# Designing a minibinder for a Fusarium Fe2OG dioxygenase domain

An exposed strand edge needs hydrogen-bond partners, the greasy side chains beside it need cover from water, and the charges around them need water or a countercharge. This site on the Fe2OG dioxygenase domain-containing protein of the Fusarium oxysporum species complex posed all three demands to a 65-residue minibinder. Every structure and binding effect described here was predicted by computation rather than measured.

Target sequence: MFFIHHPLSDVLSDKTARGHNAHTDVGSFTLLFTEQPGLQVMSPTINKWEYVAAKPGHAIINVADTLRFISKRRFRSAMHRVLPPGGKMVEDRYSAAYFLRASDIAVFKGMDGEEVTAEQWFLSKYSSFNKTMEEQRVDSVATGGMDKDLGFQV

Starting binder: MKKEGGRFEIELKDMTEEELRETVKEILKAFEPNAEQVIINYEYFSESSLKELAELLMEVVKEYL

At the start, binder strand 3 paired with the backbone of target G57, A59 and I61, while the two binder helices covered target F29, F75 and L100. Each trial edited the best binder so far, called the parent.

## The paired strand and neighboring helices

In trial 1, E4->R, E43->G, K51->R and V61->I produced looser predicted binding than the parent. Binder R4 removed a like-charge pairing with target E50, G43 made a backbone hydrogen bond to target G57, and R51 stayed peripheral. Binder I61 traded target S28 for L67 and F75, while binder Y64 lost target I70. These mostly plausible contacts did not explain the decline.

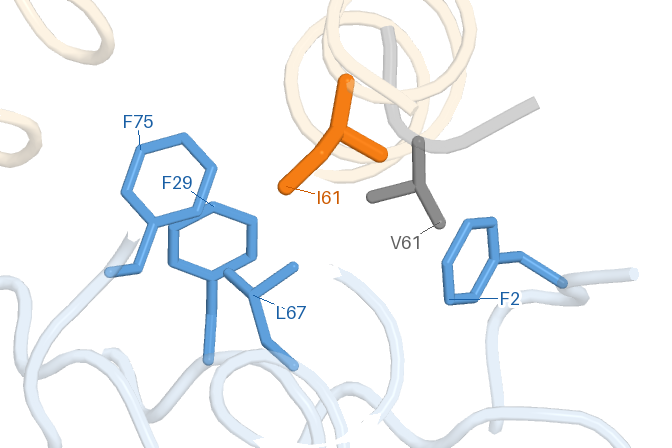
V61->I near target F29, L67 and F75, with the old binder laid onto the new pose, the old side chain gray, the new one orange and target residues blue. Only one of the repeated predictions is pictured each time, with dashes for its possible hydrogen bonds; the text counts only contacts that most of the models share.

Trial 2, with E4->S, F31->Y, V38->I and M58->Y, greatly weakened predicted binding. The variant could not be placed reliably. Binder F31 had lain against target I61, V63 and F75, where a hydroxyl may be costly to bury, and a ring at binder position 58 may have crowded target S28 and L100.

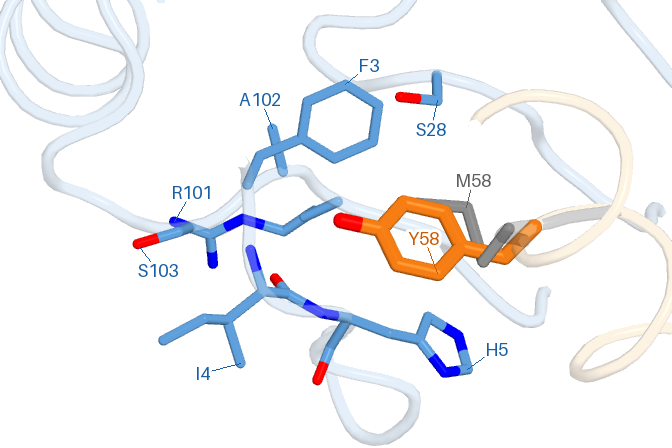
M58->Y among target F3, H5, S28 and R101.

With R7->M, P33->E, I40->L and M58->L in trial 3, the binder was expected to bind far less readily. No dependable complex emerged. Methionine could not keep binder R7's salt bridge to target E50, and leucine favors strands less than I40, which had paired with target A59. Either may have contributed.

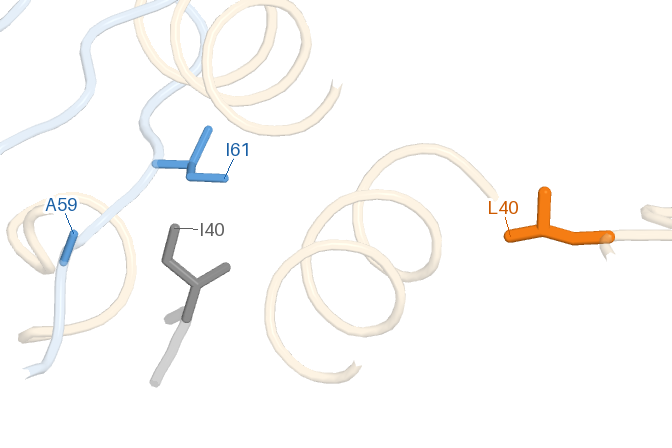
I40->L beside target A59 and I61, with the variant laid onto the parent's pose.

For R7->Y, N41->Q, V61->E and L65->I in trial 4, predicted affinity fell far below the parent's. The binding geometry was uncertain, but the set removed the positive partner of target E50 and put a charge where binder V61 had met the ring of target F29.

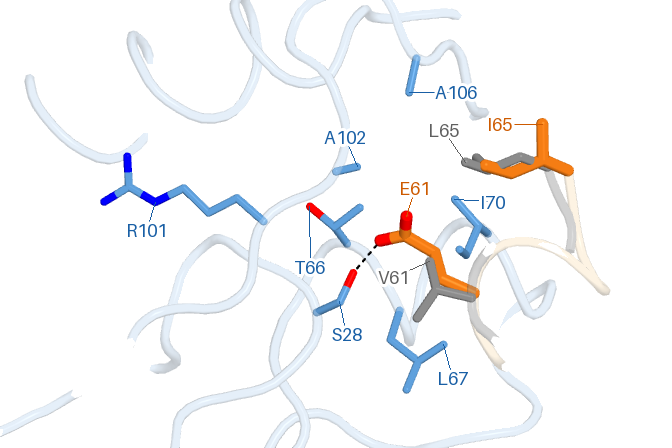
V61->E and L65->I near target S28, L67, I70 and R101.

Trial 5 assessed I39->Q, and the binder underperformed the parent in the prediction. Binder I39 had rested against target H58. The glutamine instead hydrogen-bonded to the backbone of target A53, and the binder shifted. A branched, nonpolar side chain apparently served this strand better than the new polar bond did.

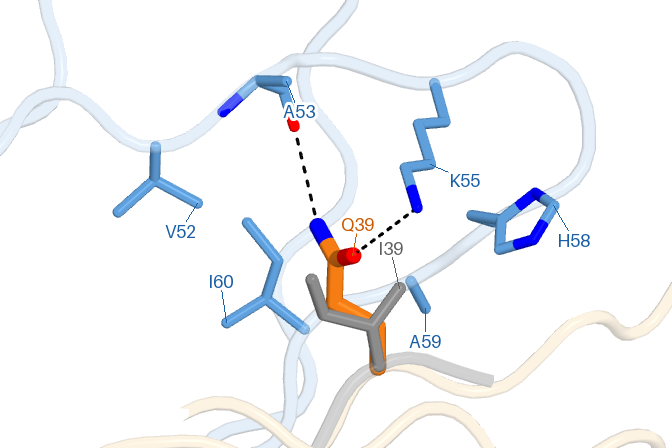
I39->Q near target A53, H58 and I60.

## Helix 2 and the polar rim

In trial 6, I27->Q, L28->I, P33->N and M58->Q produced much looser modelled binding. There was no trustworthy structure to inspect. Binder I27 had covered target I61, and L28 had touched target F29 and F75, so poorer nonpolar cover was one possible cause, though no edit was isolated.

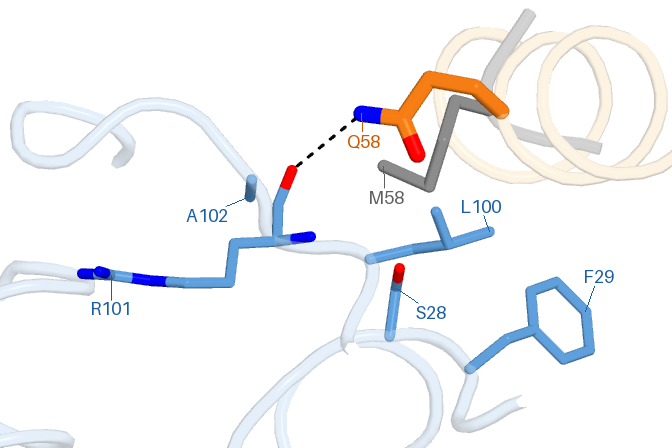
M58->Q near target S28, L100 and R101.

M58->P, in trial 7, weakened predicted binding. Binder M58 had reached target S28 and L100, whereas proline made no lasting contact. Elsewhere, binder L57 picked up target L100, but R7 lost its salt bridge to target E50. Proline was probably too short here and may have strained the helix.

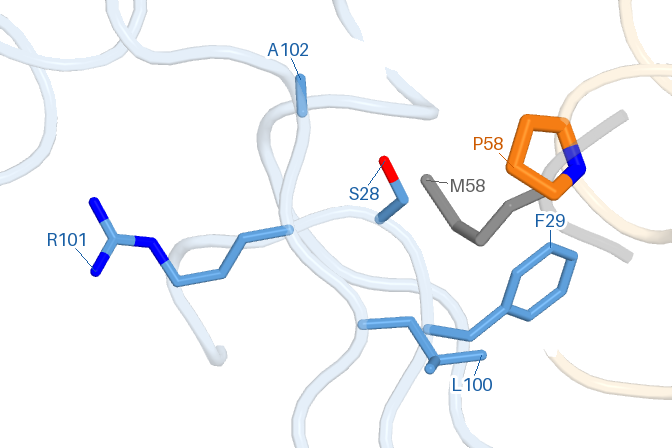
M58->P near target S28, F29 and L100.

Carrying E9->R, L28->E, N34->L and E36->Q in trial 8, the binder was predicted to bind much less readily. Its placement was unresolved. Reversing the charge of binder E9 would turn a salt bridge with target K55 into repulsion, and E28 would bring an acid toward target F29 and F75.

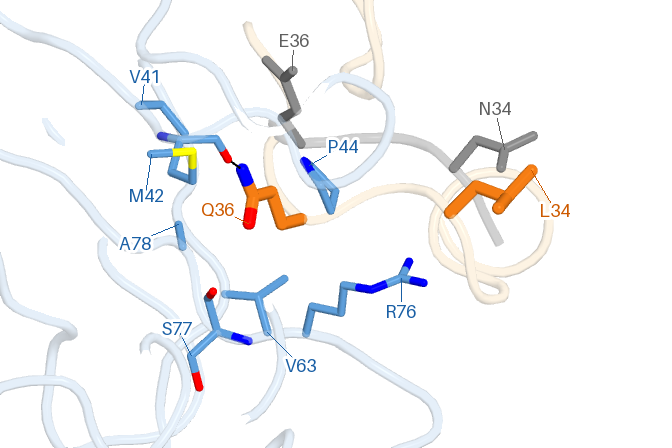
E36->Q and N34->L near target V41, P44 and R76.

With M58->E in trial 9, computed affinity stayed about level with the parent's. Glutamate lost target S28 but still touched L100, as binder L57 now did too. A flexible stem seemed able to stand in for methionine, though the edit was not kept.

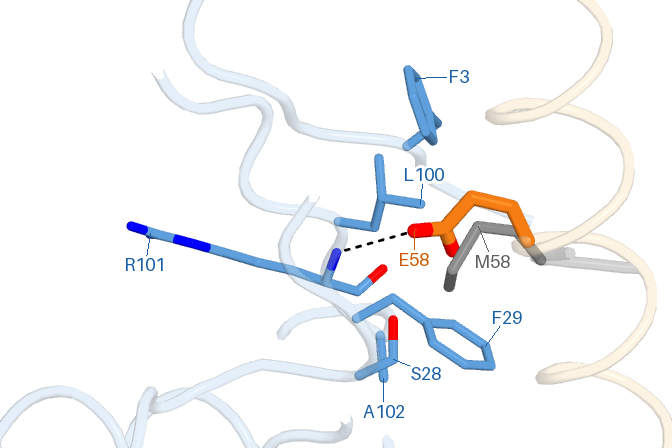
M58->E near target S28, L100 and R101.

Trial 10 assessed E4->D, E9->F, N34->Q and I40->A, and the binder was predicted to fall far short of the parent. No reliable arrangement was found. The set removed the acid facing target K55 and most of the side chain covering target A59 and I61, both plausible costs.

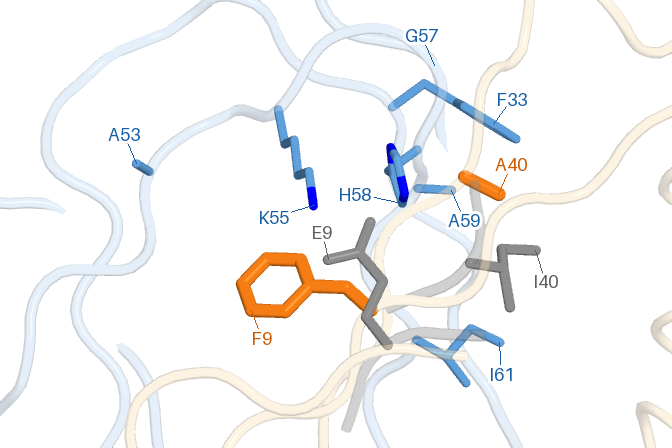
I40->A and E9->F near target K55, H58, A59 and I61.

In trial 11, M58->Q alone produced tighter predicted binding, and the variant became the parent. Glutamine kept contact with target L100 and hydrogen-bonded to target S28 and the R101 backbone. Its amide can donate hydrogen bonds, unlike the side chains of methionine, glutamate or proline, which may explain the gain. The loss in trial 6 therefore probably depended on the accompanying edits.

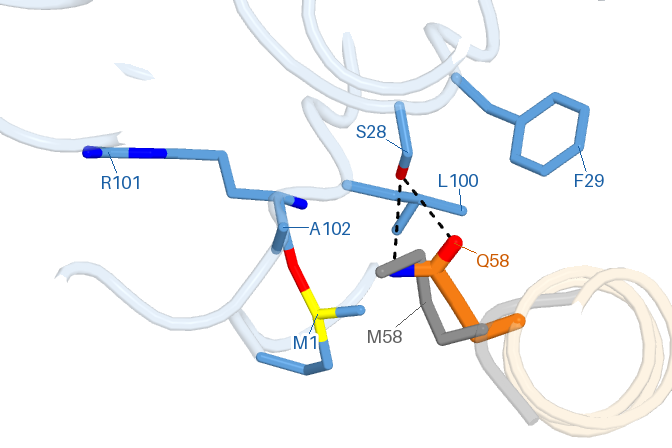
M58->Q among target S28, F29, L100 and R101.

## The loops and nonpolar flanks

Trial 12, with N34->H, I40->E, E43->D and V61->T, sharply weakened computed binding. The complex was too uncertain to interpret. Binder I40 had covered target I61, and binder V61 had met target F29, L67 and F75, so polar replacements plausibly suited neither patch.

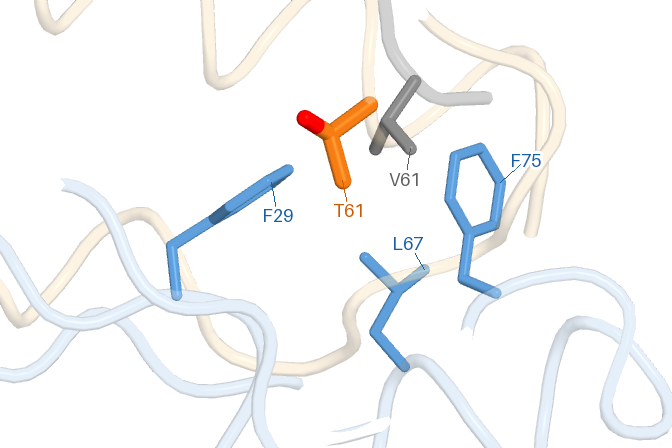
V61->T near target F29, L67 and F75, with the variant laid onto the parent's pose.

After E32->D in trial 13, the binder was expected to bind about as before. The shorter acid preserved the salt bridge to target R74 and touched F75, suggesting that either length would serve. Other contacts came and went, and the parent kept E32.

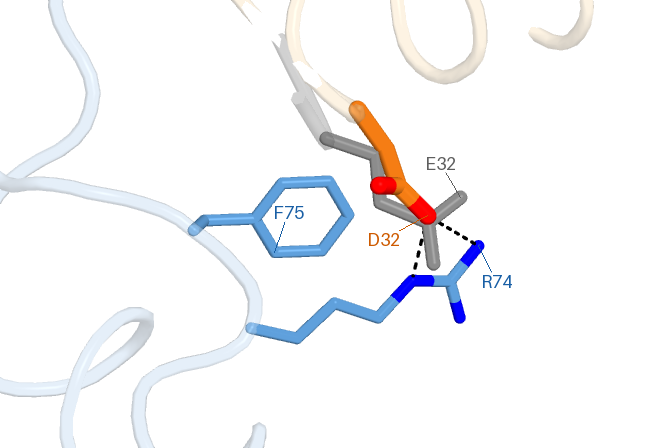
E32->D beside target R74 and F75.

For E32->D, I39->R, E47->Q and L50->Y in trial 14, predicted affinity dropped steeply. No credible placement resulted. Since E32->D alone had been tolerated, suspicion fell on the others, particularly a long cation where binder I39 had met target H58 and a larger ring where L50 had met target F33.

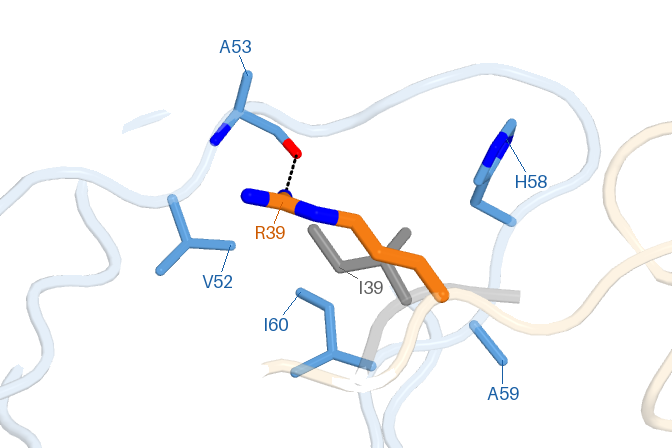
I39->R near target V52, H58 and I60.

Trial 15 assessed Q37->L, A54->P, E55->D and Y64->F, and the binder outperformed the parent in the prediction, so all four were carried forward. Binder L37 gave up a hydrogen bond to target N62 but added V52 to its contacts with target V41 and I60, a nonpolar cluster suited to leucine. Binder P54 and F64 kept their predecessors' contacts, and D55 made no lasting ones. The credit could not be divided.

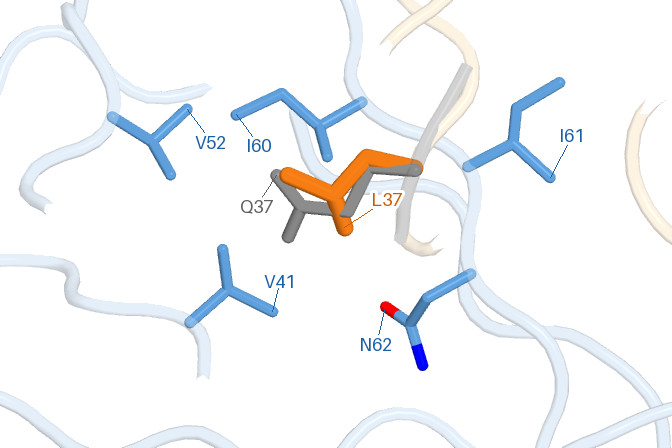
Q37->L among target V41, V52, I60 and N62.

In trial 16, G6->D, L28->I, E36->I and L53->F produced tighter modelled binding and were all kept. Binder D6 hydrogen-bonded to target S43 and T45, which glycine had not engaged, despite lying near target E50. Binder I36 exchanged target S43 for A78, I28 moved from target F29 to F75, and F53 settled against target L31 and I61, where leucine had only grazed the latter. Added polar bonds and fuller nonpolar cover may both have helped.

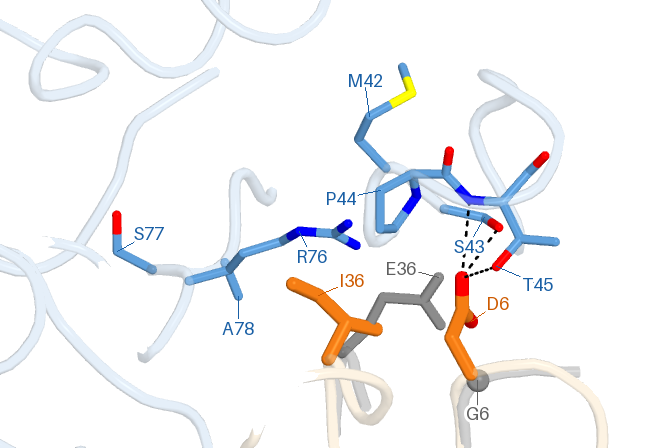
E36->I and G6->D near target S43, P44, T45 and A78.

Trial 17, with E32->K, D55->E, L57->D and F64->E, greatly weakened predicted binding. The variant had no well-defined position. Lysine would oppose target R74, formerly a salt-bridge partner, and D57 would set a charge against target F29. Lengthening binder D55 may also have disturbed the hydrogen bond it had by then formed with target H5.

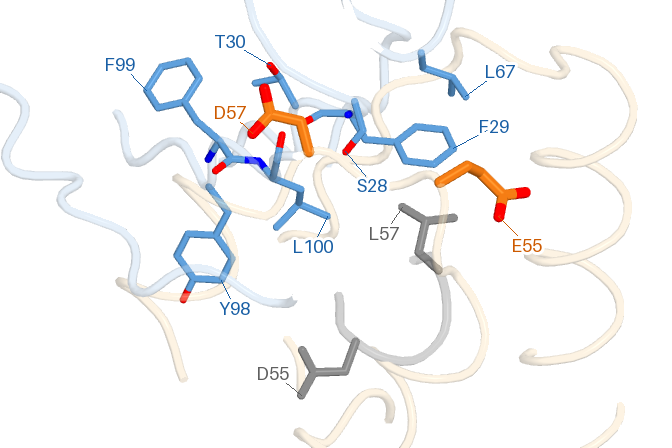
L57->D and D55->E near target F29, Y98 and L100, with the variant laid onto the parent's pose.

With I28->L, Y42->F, P54->A and V61->A in trial 18, the binder was predicted to bind far less readily. Binder F42 kept the backbone bond to target G57 but lost H58, A54 lost target L31, and A61 lost target F3 and L67. Binder L28 returned from target F75 to F29, and Q58 lost its bond to target R101. Several modest losses probably added up.

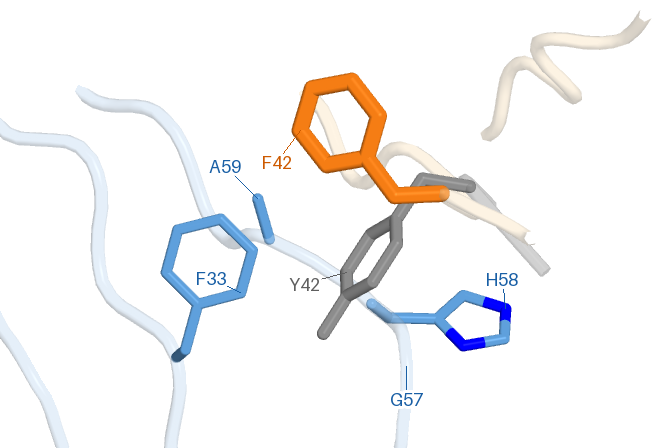
Y42->F beside target F33, G57, H58 and A59.

## The whole interface

The best design came from trial 16 and included the edits of trials 11 and 15. Its predicted binding was far better than the starting binder's, and its interface was modelled with confidence.

Final binder: MKKEGDRFEIELKDMTEEELRETVKEIIKAFEPNAILVIINYEYFSESSLKEFPDLLQEVVKEFL

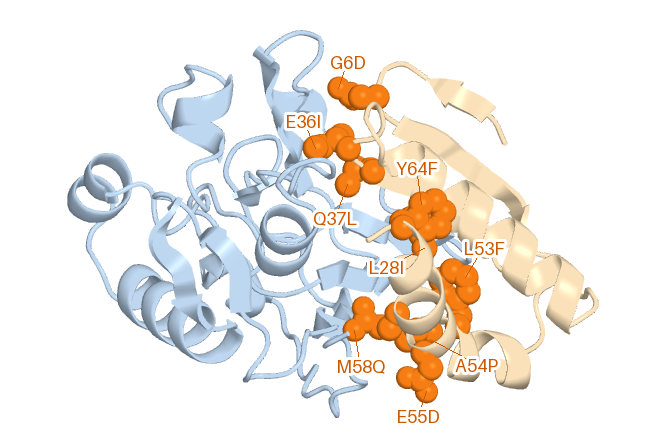
The final complex, with the target pale blue, the binder pale orange and side chains that differ from the start as orange spheres.

The predictions favored a binder whose V38, I40 and Y42 paired with the target's strand edge, supported by nonpolar side chains at binder positions 36, 37, 39 and 40. Binder F31, F53, L57 and V61 supplied hydrophobic cover around target F29, L31 and F75. Polar groups fitted where they had partners: binder R7 with target E50, E9 with target K55, an acid at 32 with target R74, and D6 with target S43 and T45. Glutamine at binder position 58 was the only gain traced to a single edit.

The predictions disfavored proline at binder position 58 and glutamine at 39. On the less direct evidence of combined edits, they also disfavored breaking the rim's salt bridges, shrinking side chains at 40 or 61, and placing acids at the nonpolar positions 28, 40, 57 and 61.